# Substitutions in a minibinder against a bacterial metal-sulfur cluster assembly factor

The binder covered an exposed β-strand of a bacterial metal-sulfur cluster assembly factor, along with the neighboring helix and nearby charged side chains. All structures and outcomes here are a model's predictions, unverified by experiment.

Target sequence: MANPTSEVIYDALTAVMDPELNLNIVDLGLIYDVKVDEKNEAHVIMTLTSMGCPMGQSIAKDVEQATLGIEGVKDVLVEVTFEPPWNMNMMSDFAKDALGIN

Starting binder, 76 residues: GRRVEWTPFDPNGRLTIFMQTPDFILYHSVPAEDAFHSPEARERVLRLLDRMESLLEPGDVEPLREIAELRRELRQ

Co-folded model of the target and the binder:
Amino acid sequence: MANPTSEVIYDALTAVMDPELNLNIVDLGLIYDVKVDEKNEAHVIMTLTSMGCPMGQSIAKDVEQATLGIEGVKDVLVEVTFEPPWNMNMMSDFAKDALGIN
Amino acid sequence: GRRVEWTPFDPNGRLTIFMQTPDFILYHSVPAEDAFHSPEARERVLRLLDRMESLLEPGDVEPLREIAELRRELRQ
């Protein structure tokens, strides 16, 4: 039985989209950390592009579902924090180009 | 607002726990069978509830009541 790694979870999270920007949350720099313990309990620490984003609960649910898609993961904690606050420099080059930020 | 919601058996058989404050969101998902019948999993959920209470203020009556109700369900 293979144990999931943080890298596998990061890859799965590329399927989770920010519905307003239509870009995945990994490219947007919204994932701060992913931890998986020896019991395959996953903990995702993330943020949103702004405090008060109305889609926060929906995005957190999508993260939970993507993480549960990985074999062996049964317990998922998603934590959305604004410390540190998100900024545009956290985006990948691809995301910056897609939004015309340069 | 501060808000707490939980569903003891969602359509996928999972206990889900949601908390939102202006600065923070928690979303925890675990098989309901484990949360209610595995001492180890139940203790993890109870510790999460303790953390959630520490993030609330005494005036947060509704979210505190939601936490108290789930704690009671888990300790039956």

The binder's third strand paired with the target's, with Ile25, Tyr27 and Ser29 making backbone hydrogen bonds to target Val80, Val78 and Val76, respectively. Each mutant was made from, and compared with, the best design so far, called the parent.

## Y27G and H28F

Binder Tyr27 lay against target Ala60, Lys61 and Glu64, while binder His28 touched target Leu77 and hydrogen-bonded to Asp75. Introducing Y27G and H28F sharply lowered predicted affinity. Gly27 kept only the backbone bond, and Phe28 only the Leu77 contact. Binder Phe18 took over Tyr27's helix contacts, apparently without making up for the losses.

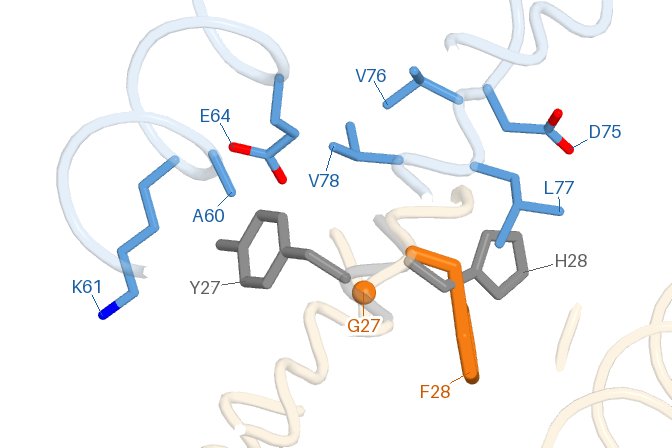
Y27G and H28F near target Glu64, Asp75 and Leu77, with old side chains gray, new ones orange and target residues blue. Dashes in these pictures mark polar contacts in a single prediction; a bond that most other predictions lack is treated as absent in the text.

## D23E, L26F and H28Y

Binder Asp23 grazed the target around Phe82, Leu26 rested on target Glu79, and His28 bonded to target Asp75. With D23E, L26F and H28Y, the modelled interaction gained strength, and this mutant became the parent. Glu23 and Phe26 contacted much the same surface as before. Tyr28 kept the hydrogen bond and also reached target Val76, so its larger polar ring may have helped.

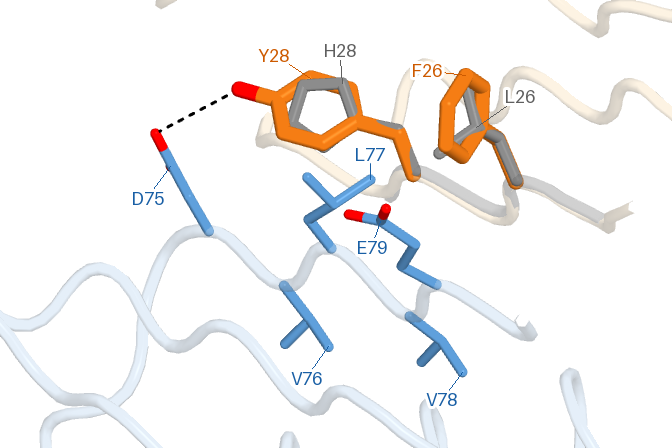
H28Y and L26F along target Asp75 to Glu79.

## P22T, E23L and S29I

Binder Pro22 and Glu23 sat in a loop skimming target Phe82, and binder Ser29 hydrogen-bonded to target Glu64. The predicted result of P22T, E23L and S29I was a large loss. The model could not place this mutant reliably. Isoleucine lacks serine's bonding hydroxyl, but the loop changes could also have mattered.

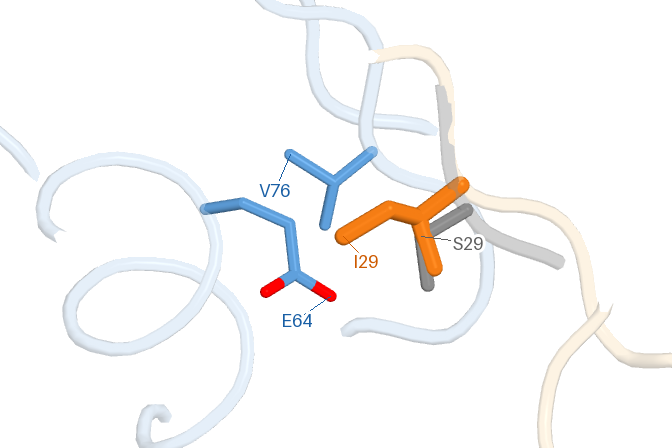
S29I laid onto the parent's pose, beside target Glu64 and Val76.

## I25M and P31K

Binder Ile25 nestled against target Gly56 and Val80, while Pro31 brushed target Lys74 and Asp75. Introducing I25M and P31K lowered predicted affinity. Met25 additionally reached target Gln57. Asp75 gained a bond to the Lys31 backbone and a salt bridge with binder Arg14, but lost its bond to Tyr28. Flexible methionine may have suited the strand less than β-branched isoleucine.

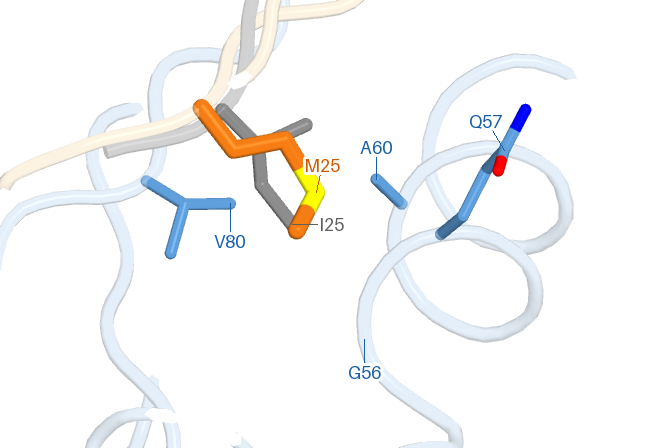
I25M among target Gly56, Gln57, Ala60 and Val80.

## F9I and F24K

Binder Phe9 had no stable target contact, and Phe24 only grazed target Val80 and Phe82. F9I with F24K strengthened the modelled interaction, and both were carried forward. Ile9 still made no lasting contact, whereas Lys24 lay against target Glu79 and Thr81 and formed a salt bridge with Glu79. Matching that negative charge was the likelier benefit.

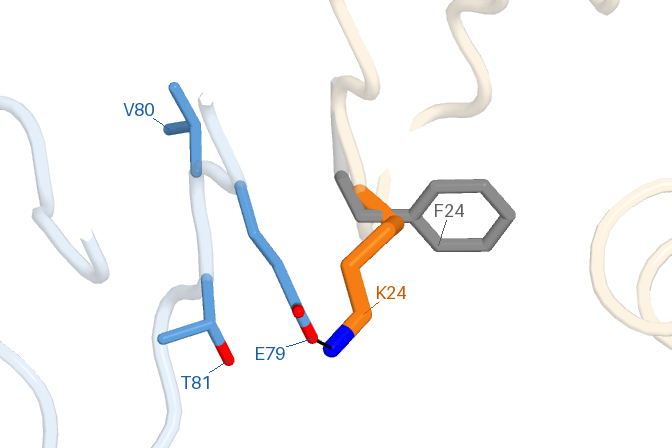
F24K beside target Glu79, Val80 and Thr81.

## I25M, Y27A and V30Q

Binder Ile25 and Tyr27 contacted the target helix, and Val30 leaned on target Asp75. The prediction for I25M, Y27A and V30Q was a loss. Met25 again reached target Gln57 and Gln30 stayed on Asp75, but Ala27 retained only its backbone bond, and binder Ser29 lost its bond to target Glu64. Removing the ring probably left the helix poorly covered.

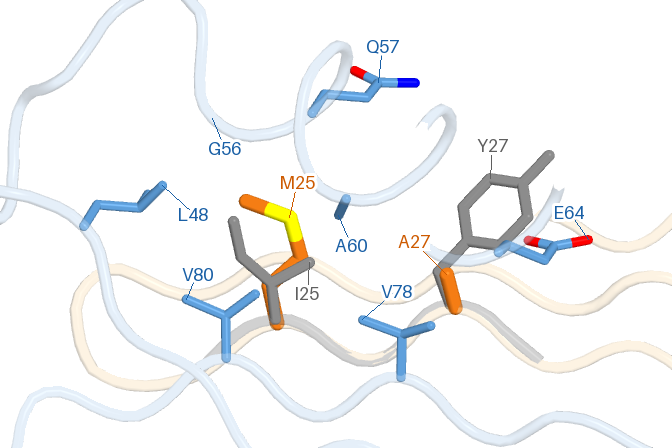
I25M and Y27A near target Gly56, Ala60, Glu64 and Val80.

## E5N, K24H and P31Y

Binder Glu5 brushed target Gln57, Lys24 paired with target Glu79, and Pro31 skimmed target Lys74 and Asp75. Introducing E5N, K24H and P31Y greatly reduced predicted affinity. None of the new residues made substantial contact, although binder Arg14 gained a salt bridge to Asp75. Histidine, shorter and mostly neutral, lost the Glu79 salt bridge, a plausible part of the cost.

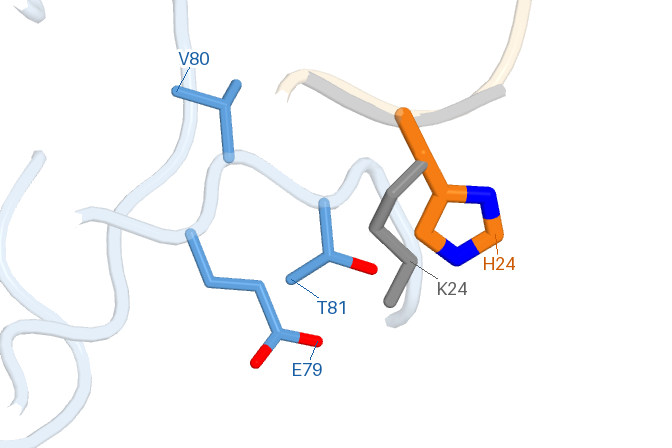
K24H near target Glu79, Val80 and Thr81.

## E23D and K24F

Binder Glu23 lightly touched target Val80 to Phe82, next to Lys24's salt bridge. The reversions E23D and K24F weakened the modelled interaction. Asp23 remained peripheral, and Phe24 merely grazed Val80. This again suggested that target Glu79 favored a positive partner at binder position 24.

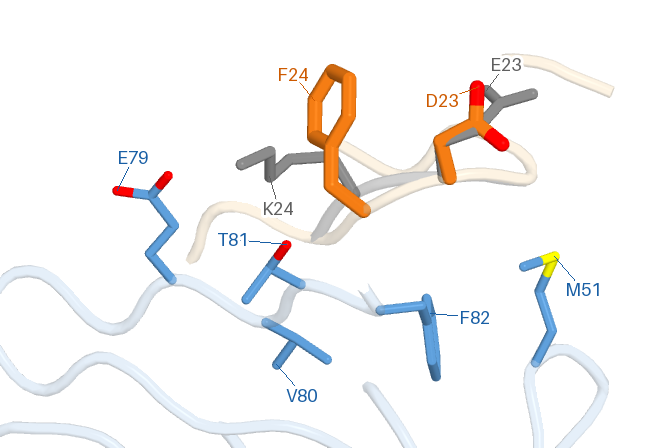
K24F and E23D near target Met51 and Glu79 to Phe82.

## F26Y and R44L

Binder Phe26 covered target Leu77 and Glu79, while Arg44, on the binder's second helix, formed salt bridges with target Glu41 and Asp75. The prediction for F26Y with R44L was a large loss. No dependable complex emerged. Putting leucine against acidic side chains seemed more disruptive than adding a hydroxyl to Phe26.

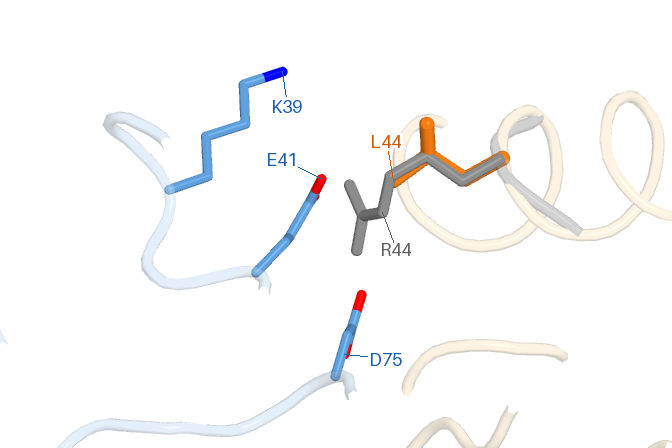
R44L laid onto the parent's pose, near target Lys39, Glu41 and Asp75.

## E23N, V30L and R44L

Binder Glu23 was peripheral, while Val30 and Arg44 both contacted target Asp75. Introducing E23N, V30L and R44L lowered predicted affinity steeply. The binding position was again uncertain, and the recurrence with different accompanying substitutions pointed toward the loss of Arg44.

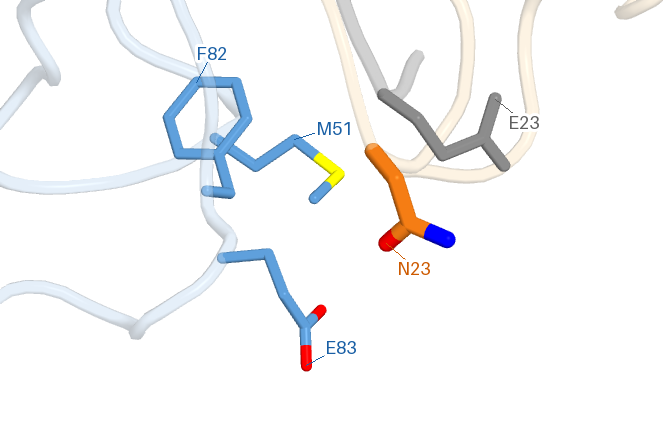
E23N near target Met51, Phe82 and Glu83.

## F18Y and I25K

Binder Phe18 rested on target Gln57, and Ile25 on target Gly56 and Val80. With F18Y and I25K, the modelled interaction lost much of its strength. Tyr18 still touched Gln57, but binder Arg3 lost its hydrogen bond there. Lys25 held Val80 but left Gly56, and its charge probably suited this nonpolar spot poorly.

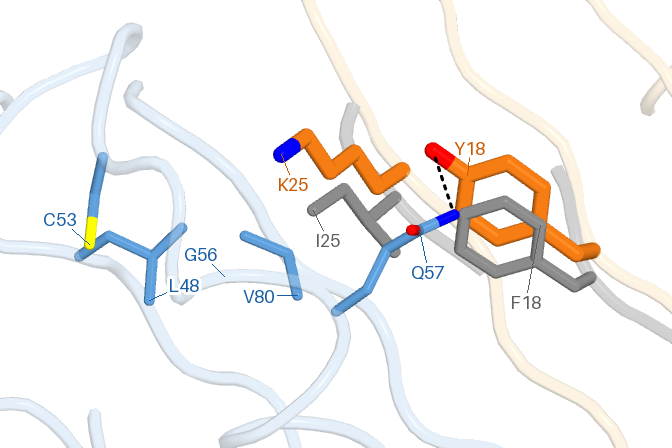
I25K and F18Y near target Gly56, Gln57 and Val80.

## P22A and R44L

Binder Pro22 skimmed target Met51 and Phe82, and Arg44 bridged target Glu41 and Asp75. The computed outcome of P22A with R44L was a large loss. As with every R44L mutant so far, the model found no trustworthy arrangement. The missing charge was the common suspect, though losing proline may also have loosened the loop.

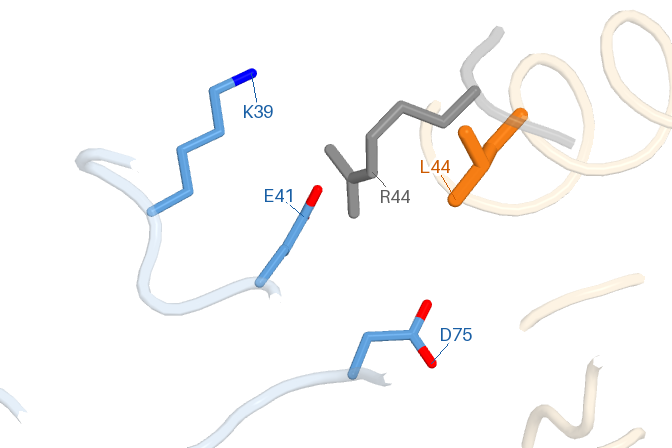
R44L near target Lys39, Glu41 and Asp75.

## F18N, Y28D and V30R

Binder Phe18 touched target Gln57, Tyr28 covered target Val76 and Leu77 while bonding to Asp75, and Val30 also touched Asp75. Introducing F18N, Y28D and V30R markedly lowered predicted affinity. The mutant could not be positioned with confidence. It had lost two aromatic rings, and Asp28 may have been repelled by target Asp75.

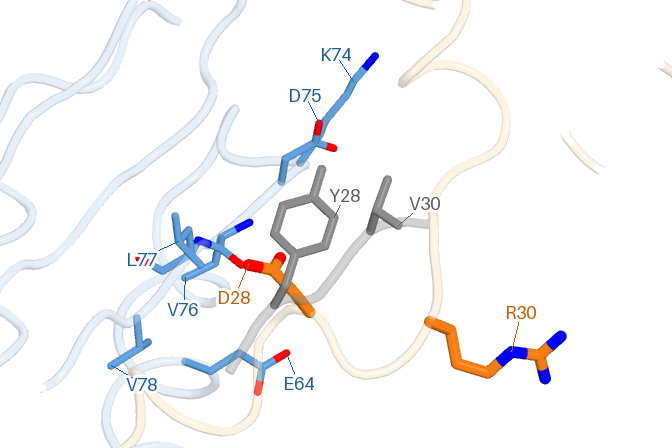
Y28D and V30R laid onto the parent's pose, along target Lys74 to Val78.

## E23D and F26L

Binder Glu23 grazed the target near Phe82, and Phe26 lay over target Leu77 and Glu79. With E23D and F26L, the modelled interaction kept roughly its strength, and the parent was retained. Asp23 settled against target Met51 and Leu26 preserved Phe26's contacts, though binder Lys24 packed less closely. Since both were reversions, the result hinted that H28Y had driven their shared earlier gain.

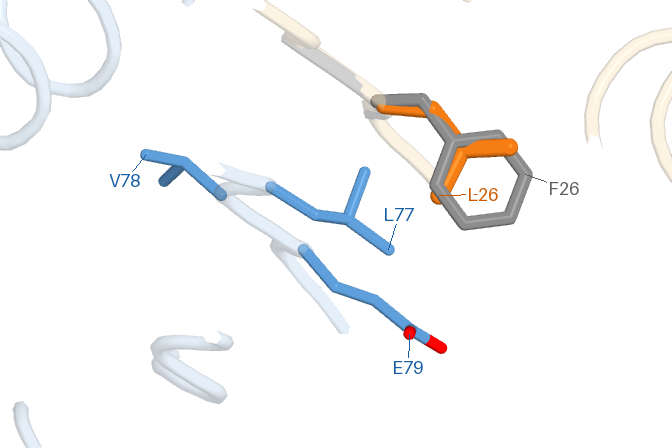
F26L over target Leu77, Val78 and Glu79.

## F18Q and E23I

Binder Phe18 lay on target Gln57, and Glu23 skimmed the target near Phe82. The prediction for F18Q with E23I was a loss. Ile23 stayed peripheral, while Gln18 scarcely reached Gln57, which also lost its bond to binder Arg3. New contacts, including binder Gln20 against Gln57, apparently did not replace the ring.

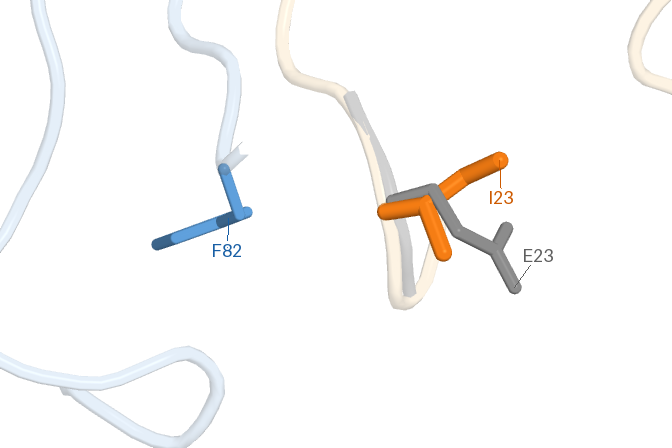
E23I beside target Phe82.

## R3Y and P31D

Binder Arg3 hydrogen-bonded to target Gln57, and Pro31 brushed target Lys74 and Asp75. Introducing R3Y and P31D raised predicted affinity, giving a new parent. Tyr3 only grazed Gln57, but binder Glu5 took over the bond. The Asp31 backbone bonded to Asp75, binder Arg14 formed a salt bridge with Asp75, and Tyr28 bonded to target Glu41. Replacing proline frees a backbone NH, yet the weaker P31K mutant made the same new Asp75 contacts, so these alone did not explain the gain.

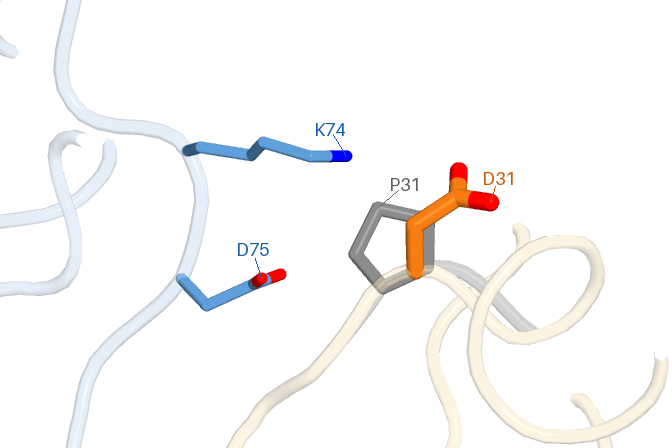
P31D beside target Lys74 and Asp75.

## F18Q and P22V

Binder Phe18 contacted target Gln57, and Pro22 lightly touched target Met51 and Phe82. F18Q with P22V weakened the modelled interaction. Val22 pressed against Met51, but Gln18 again scarcely met Gln57, and binder Glu5 lost its bond there. Despite new contacts elsewhere, the repeated loss suggested that the ring helped support this region.

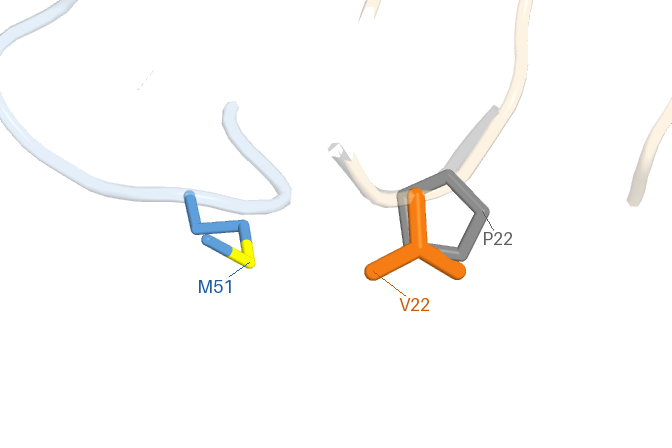
P22V beside target Met51.

## The final design and what the target favored

The best design carried R3Y, F9I, D23E, F24K, L26F, H28Y and P31D. Its interface was confidently modelled, and its predicted binding was far better than the starting binder's.

Final binder: GRYVEWTPIDPNGRLTIFMQTPEKIFYYSVDAEDAFHSPEARERVLRLLDRMESLLEPGDVEPLREIAELRRELRQ

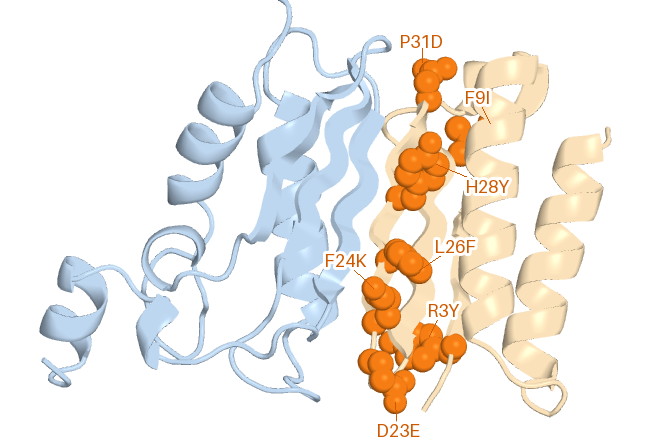
The final complex, with the target pale blue, the binder pale orange and changed side chains as orange spheres.

Because substitutions always came in groups, preferences at single positions remained inferences. The predictions favored a binder strand paired with target Val76, Val78 and Val80. Toward the target helix, they favored nonpolar, branched Ile25 against Gly56, aromatic Tyr27 against Lys61 and Glu64, and small, polar Ser29 bonding to Glu64, with binder Phe18 covering Gln57.

On the strand's other face, binder position 26 accepted leucine or phenylalanine, while position 28 favored tyrosine, which could both cover target Leu77 and hydrogen-bond to a nearby acid. The target's acidic residues were best met by positive binder side chains: Lys24 and Arg51 at Glu79, Arg44 at Asp37 and Glu41, and Arg14 at Asp75.

The predictions argued against removing the binder's positive charge at 24 or 44, stripping the rings from 18, 27 or 28, and putting lysine or methionine at 25. Replacing Pro22 or Ser29 also appeared only in mutants predicted to bind more weakly.